Student: The target is the minichromosome maintenance protein MCM C-terminal domain-containing protein from a Desulfurococcaceae archaeon: MGELENFLSLRPQARARYLTILKLLINPLRWSEVRAGVSVKLKREVSDKQLTHYLKELIDYGLIEKPITST

The starting design is a 93-residue minibinder: PAASLLGLPISRRDARIIRRLRRRMRRIARDRSLSLAEKRRRFDRLIARERLSRIARAYIKVVADGILIEQANPSLGGFLRVPGAGSDDDAAQ

A model of the two together, with the target as the first chain:
């Protein structure tokens, strides 16, 4: 299973940001909670647009998901 | 354990407080009778009343701001997760 390494190898400049997001999402979180975790852990400014972009790329590649609720 | 919540040194006690605050703040955020300024004042009061570690307090303050952004941007709604990690944990939307 080299899917994660393939993704990261194409995006070396943001590797730490993607890994941070993936570690946070071991448990399901809402966008605001991901935003807060990234803010506290990285101490760098990740803009709301950048965060949303990173999340979209992870979803598109299949590394995270936004499950459909049954309600 | 709770100390590894989000990979942060947050005690189980503080994690429970954060969960309760988050629920309350989301309810306030949905209240159409409150202005943005009123919502922020209520968030500030709720957080200030709790005894939290420095890191837990920093986290929930950023969450509070993000809840207002989520309320204003419905496309940000819902849960995100790594596939297979807590697949049985479904939250109502």
């Amino acid at each position: 299973m080299g899917e994660l390494e393939n993704f990261l190898s194409l995006r070396p400049q943001a590797r730490a940001r993607y890994l941070t997001i993936l570690k946070l999402l071991i448990n399901p979180l809402r966008w605001s909670e991901v935003r807060a975790g990234v803010s506290v852990k990285l101490k760098r400014e990740v803009s709301d647009k950048q965060l949303t972009h990173y999340l979209k790329e992870l979803i598109d590649y299949g590394l995270i998901e936004k499950p459909i609720t049954s309600t | 354990p709770a100390a590894s919540l989000l990979g942060l040194p947050i005690s189980r006690r503080d994690a429970r407080i954060i969960r309760r605050l988050r629920r309350r703040m989301r309810r306030i955020a949905r209240d159409r009778s409150l202005s943005l300024a009123e919502k922020r004042r209520r968030f500030d009061r709720l957080i200030a009343r709790e005894r939290l570690s420095r890191i837990a307090r920093a986290y929930i303050k950023v969450v509070a701001d993000g809840i207002l952004i989520e309320q204003a941007n419905p496309s940000l709604g819902g849960f995100l997760r790594v596939p297979g990690a807590g697949s049985d944990d479904d939250a109502a939307q």

Where do they meet?

Tutor: The binder's third helix lies against the target helix carrying W31, S32, R35 and A36. A binder loop, roughly positions 75 to 83, then runs along target L25, P28 to R30 and L63 to P67, making backbone hydrogen bonds. Binder L6 and L8 sit by target K41. All structures and binding outcomes here are computed rather than measured.

Student: The start is our working design. In round 1, what do R to A at position 26, G to E at position 77, F to I at position 79 and R to V at position 81 do to binding?

Tutor: Nothing notable; predicted binding holds steady, so they are not kept. Binder V81 loses the salt bridge to target E65 but retains the backbone hydrogen bond. Binder A26 gives up contact with target R30, removing a close pair of positive charges, while E77 and I79 keep the old contacts. Gains and losses may cancel.

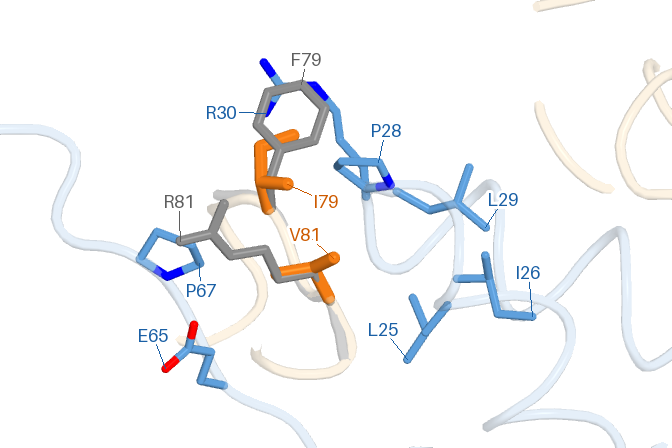
R to V at position 81 and F to I at position 79, old side chains gray and new ones orange, with target residues including P28, R30 and E65 in blue. Dashes in these pictures mark polar contacts in a single prediction; the text counts only contacts that most of the models share.

Student: How should round 2, A to V at position 58, rank against the working design?

Tutor: Level with it in predicted binding, and it is set aside. Either side chain on the third helix only grazes target V40, although binder Y59 and V62 pick up contacts nearby.

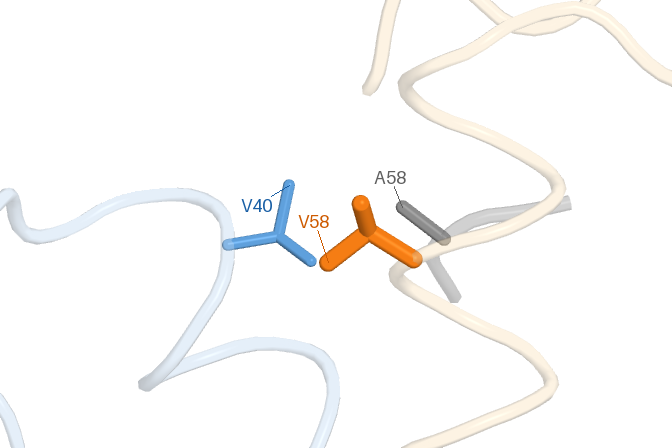
A to V at position 58, beside target V40.

Student: Round 3 has G to S at position 66, L to R at position 76, F to L at position 79 and L to I at position 80. Does it bind more tightly?

Tutor: No, just as tightly by prediction, so the working design stays. Binder S66 hydrogen-bonds to target R35, and binder R76 adds a salt bridge to target D48. Binder I80 trades target L55 and K66 for W31 and I64, and binder V82 loses its backbone bond to target L25. The new polar contacts bring no net gain in this combination.

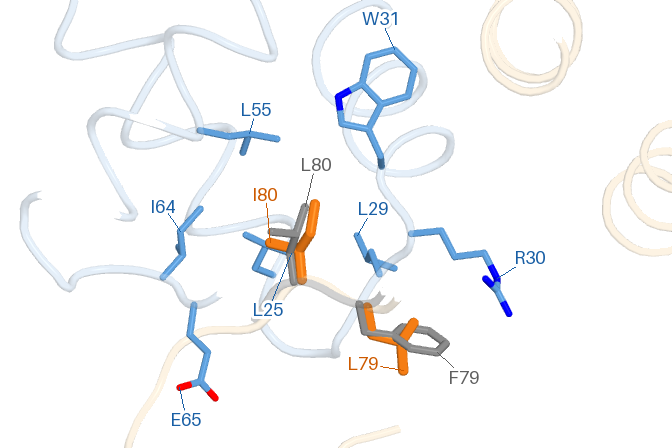
L to I at position 80 and F to L at position 79, near target L25, L29, W31 and L55.

Student: In round 4, what do I to A at position 69 and L to I at position 80 do?

Tutor: They weaken predicted binding and are dropped. Binder A69 still touches target W31, but binder E70 no longer does, and binder I80 again leaves target L55. Alanine probably covers the tryptophan ring less well. Since round 3 tolerates I80, suspicion falls on position 69, though neither substitution is isolated.

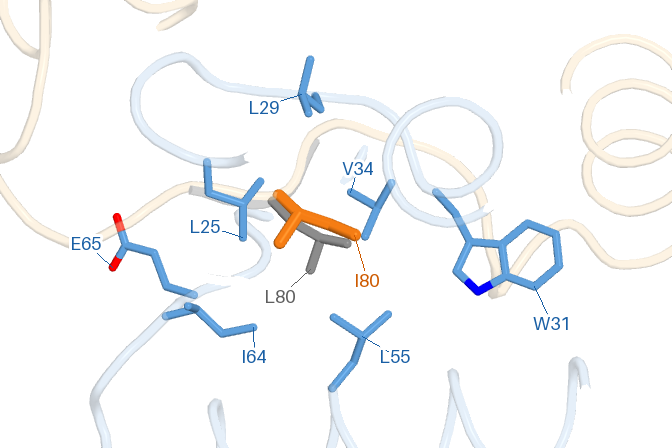
L to I at position 80, among target L25, W31, L55 and I64.

Student: Round 5 brings G to E at position 7, D to Q at position 65, G to Y at position 66 and R to H at position 81. How should it rank?

Tutor: Far below the working design in predicted binding, so it is discarded. No reliable placement emerges, leaving only the old contacts to read. Binder D65 forms a salt bridge with target R35, and binder G66 lies just against target W31, S32 and R35. Tyrosine may not fit there, but any of the substitutions could contribute.

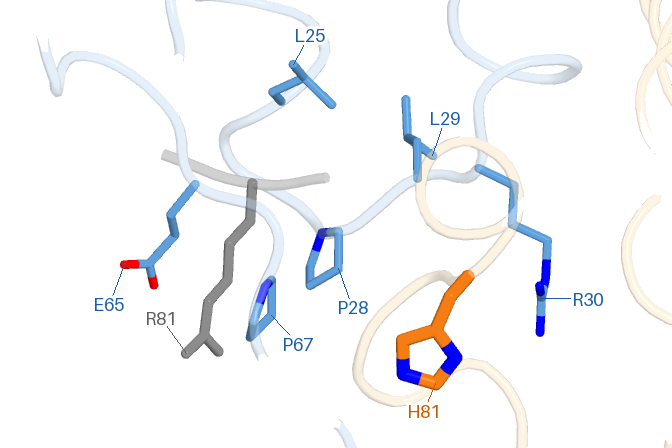
R to H at position 81, laid onto the earlier design's pose, near target P28, E65 and P67.

Student: Does round 6, F to L at position 79 alone, bind more tightly?

Tutor: No, it is expected to bind just as tightly, and F79 stays. Leucine rests on target P28 and L29 as phenylalanine does, but misses R30. The aromatic ring seems dispensable.

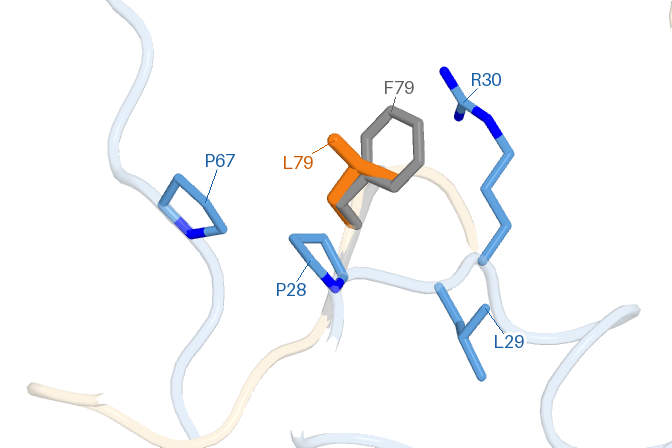
F to L at position 79, beside target P28, L29 and R30.

Student: What does F to V at position 79 do in round 7?

Tutor: It strengthens predicted binding and enters the working design. Valine touches target P28, L29 and R30 just as phenylalanine does, so the contacts don't explain the gain. A small beta-branched residue may suit this stretch of backbone, although the similarly branched isoleucine brings no gain amid round 1's other substitutions.

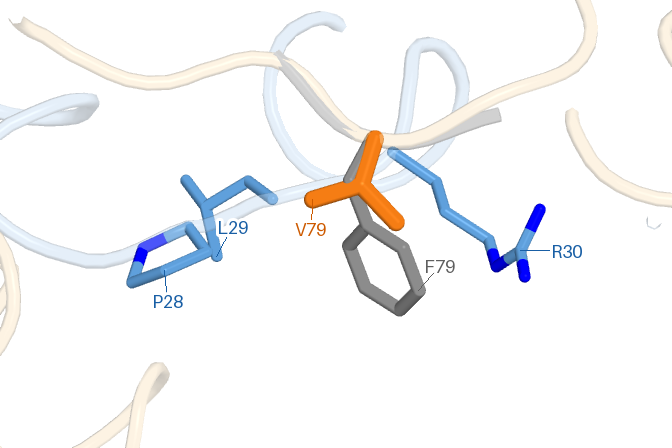
F to V at position 79, beside target P28, L29 and R30.

Student: How should round 8, R to F at position 81, rank?

Tutor: Level with the working design, as modelled, so it is not adopted. Phenylalanine keeps the packing on target P28, E65 and P67 and the backbone bond to E65. The salt bridge goes, perhaps offset by a ring against prolines and by binder V82 reaching target L22.

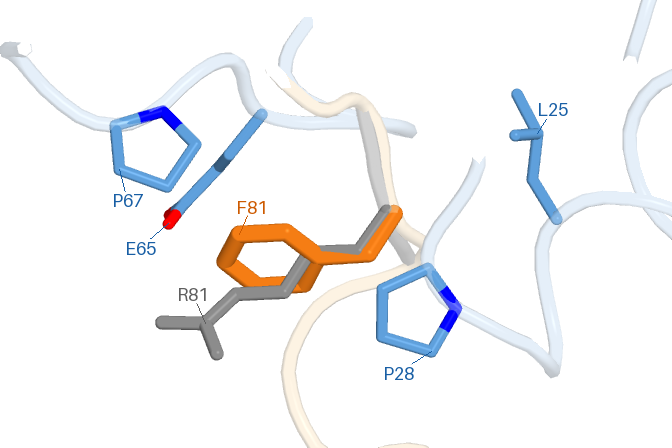
R to F at position 81, near target P28, E65 and P67.

Student: Round 9 combines I to A at position 17, A to R at position 58, V to L at position 62 and D to L at position 90. Does it bind more tightly?

Tutor: Yes, more tightly by prediction, and all four carry forward. Binder R58 lies against target V40, which alanine only brushes. Binder L62 stays on target A36 and adds a backbone hydrogen bond to R35. Binder positions 17 and 90 make no stable contact before or after. The longer side chains on the third helix are a plausible cause, but none is tested alone.

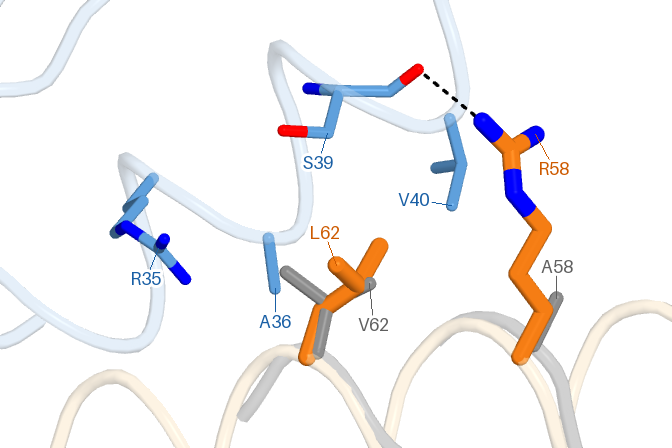
V to L at position 62 and A to R at position 58, facing target R35, A36, S39 and V40.

Student: In round 10, what do L to F at position 6 and A to M at position 85 do?

Tutor: Nothing notable; computed binding holds steady, and neither is kept. Binder F6 settles against target L24, L29, G37 and K41, where leucine has only glancing contact. Binder M85, however, loses alanine's contact with target I26, possibly cancelling any benefit.

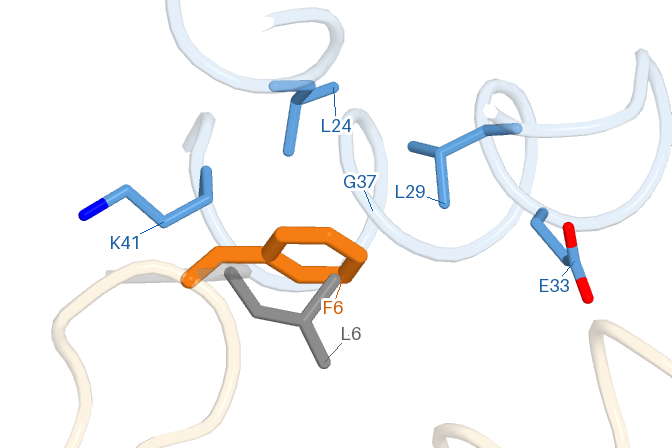
L to F at position 6, among target L24, L29, G37 and K41.

Student: Round 11 has V to Y at position 63, V to F at position 79, V to F at position 82 and A to L at position 85. How should it rank?

Tutor: Far below the working design in predicted binding, and it is dropped. Binder Y63 shifts from target A36 toward S32, binder R22 stops packing against target E33, and binder L85 leaves target I26. Binder F82 actually gains target L22, L63 and I64, so wider contact is no guarantee. F79 undoes an earlier gain, and the added bulk elsewhere may disturb the fit.

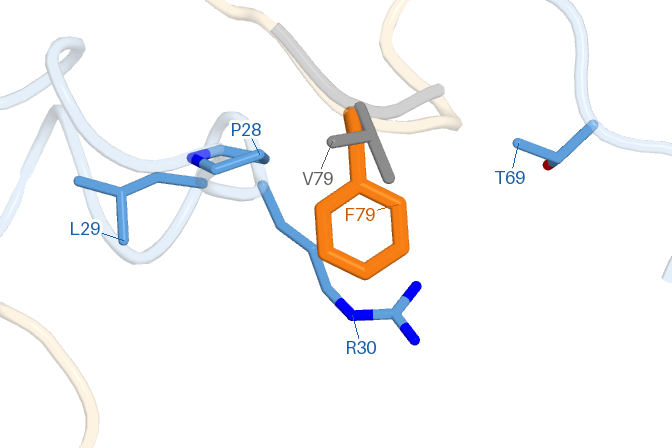
V to F at position 79, beside target P28, L29 and R30.

Student: Does round 12, G to S at position 77, bind more tightly?

Tutor: No, just as tightly in the model, so glycine stays. The hydrogen bond to target K66 uses the binder's backbone, which serine supplies equally well.

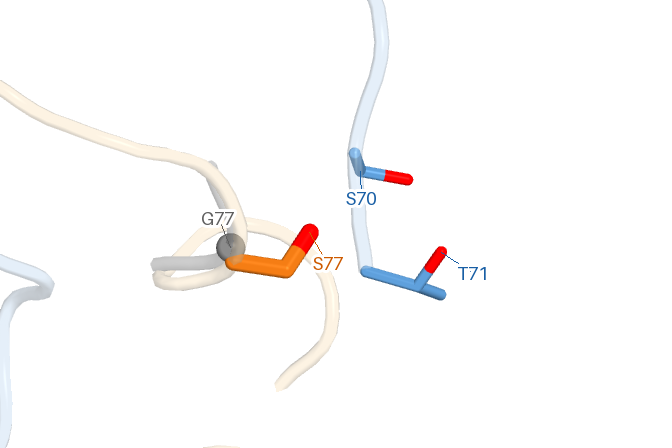
G to S at position 77, near target S70 and T71.

Student: In round 13, what do G to V at position 66 and R to I at position 81 do?

Tutor: They weaken predicted binding greatly and are discarded. The complex is too uncertain to show new contacts. Binder position 81 accepts valine and phenylalanine in other rounds, so the likelier cause is binder V66 crowding target W31, S32 and R35, where serine still fits.

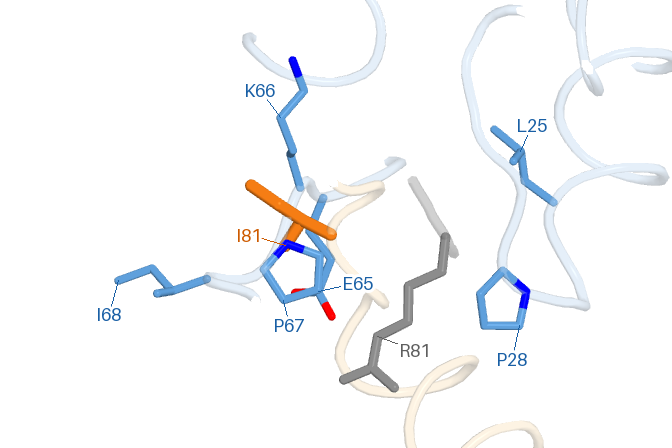
R to I at position 81, laid onto the earlier design's pose, near target P28, E65 and P67.

Student: How should round 14, L to Y at position 5 with R to F at position 81, rank?

Tutor: Above the working design in predicted binding, and both carry forward. Binder F81 again keeps target P28, E65 and P67 without the salt bridge. Binder Y5 has no lasting contact, whereas leucine skims target N27. Elsewhere, binder L6, I55 and L90 gain target N27, V40 and L22 respectively. Since F81 alone is neutral in round 8, the gain may come indirectly from Y5 or depend on the combination.

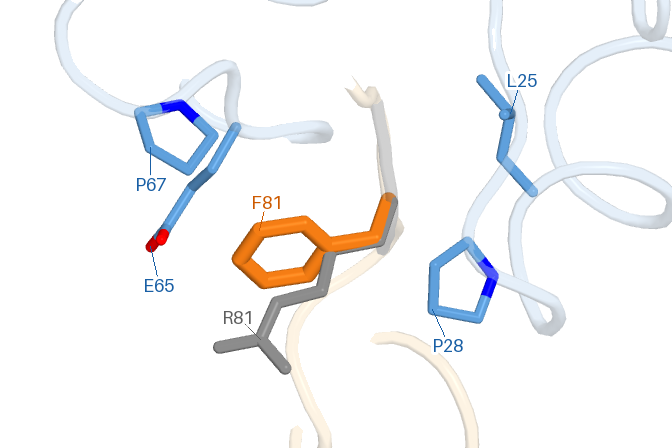
R to F at position 81, with target L25, P28, E65 and P67.

Student: Does round 15, R to Q at position 22, bind more tightly?

Tutor: No, predicted binding is just as tight, and arginine stays. Glutamine still lies against target E33 and replaces the salt bridge with a hydrogen bond, suggesting the charge is not essential.

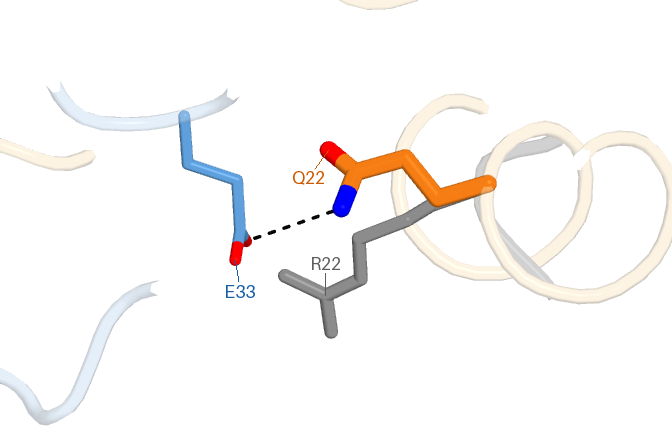
R to Q at position 22, beside target E33.

Student: Round 16 has V to Y at position 63, G to D at position 66, V to F at position 79 and F to K at position 81. What happens to binding?

Tutor: It is predicted to weaken sharply, so none is kept. Binder D66 hydrogen-bonds to target S32, but binder Y63 loses target E33, binder K81 stops packing against target E65 and P67, and binder L6 comes away from target N27, L29 and K41. This suggests that larger residues at 63 and 66 displace the binder, though the blame cannot be divided.

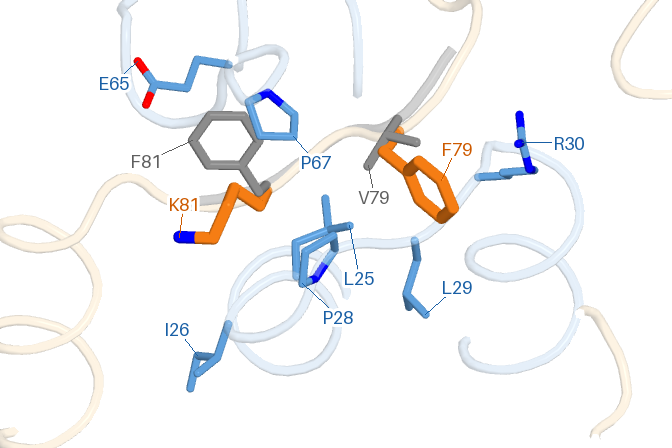
V to F at position 79 and F to K at position 81, near target P28, R30, E65 and P67.

Student: How should round 17, S to G at position 87, rank?

Tutor: Level with the working design by prediction, so serine stays. Either residue on the fourth helix scarcely reaches target I26, so the hydroxyl probably contributes little.

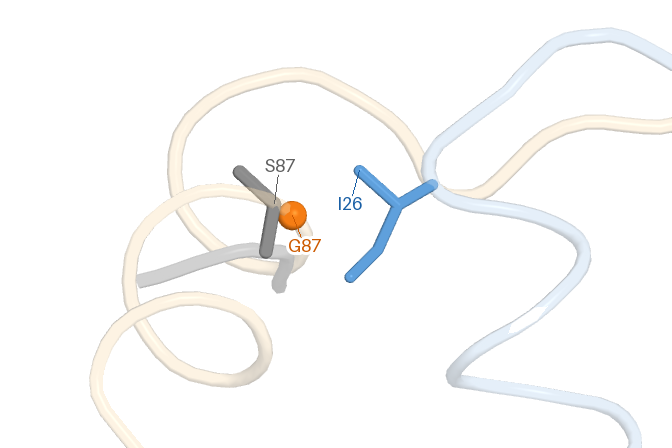
S to G at position 87, near target I26.

Student: Does round 18, R to K at position 58, bind more tightly?

Tutor: No, just as tightly as computed, and arginine remains. Lysine loses the hydrogen bond to the backbone of target S39 but still lies on V40. The long aliphatic stem they share may be what matters.

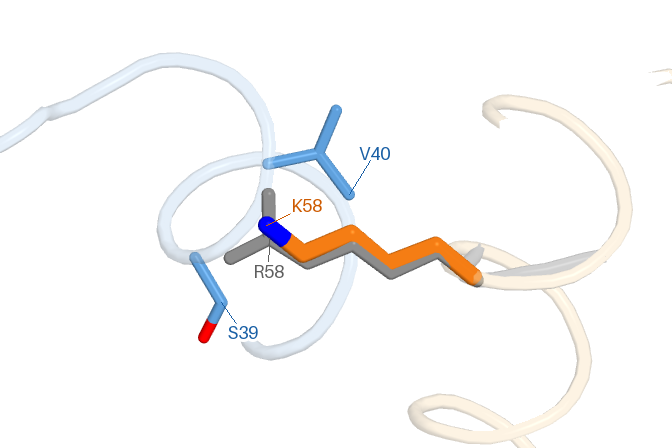
R to K at position 58, beside target S39 and V40.

Student: Which design is best overall?

Tutor: The working design from round 14, predicted to bind far better than the start, with a confidently modelled interface. It carries Y5, A17, R58, L62, V79, F81 and L90: PAASYLGLPISRRDARAIRRLRRRMRRIARDRSLSLAEKRRRFDRLIARERLSRIARRYIKLVADGILIEQANPSLGGVLFVPGAGSDDLAAQ

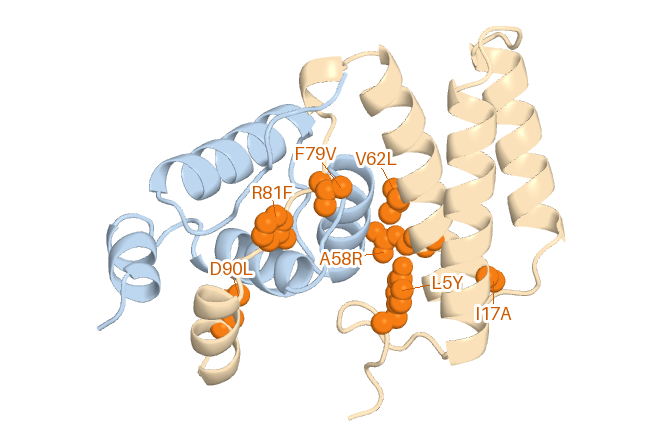
The final complex, target pale blue and binder pale orange, with side chains that differ from the start as orange spheres.

Student: What does this target want from a binder?

Tutor: The predictions favor a loop whose backbone bonds to target L25, L29, E65 and K66. It carries a compact valine at 79, leucine at 80 reaching target L55, and a residue at 81 that covers target P28 and P67 and need not be charged. On the third helix they favor a long side chain at 58 over target V40, leucine at 62 on target A36, and I69 and E70 against target W31 and S32. At the edges, binder L6 and L90 supply hydrophobic contact, and a polar residue at 22 meets target E33.

They disfavor restoring phenylalanine at 79. Judging only from combined substitutions, they also argue against alanine at 69, tyrosine at 63 and anything larger than serine at binder position 66, where the two helices appear to leave little room.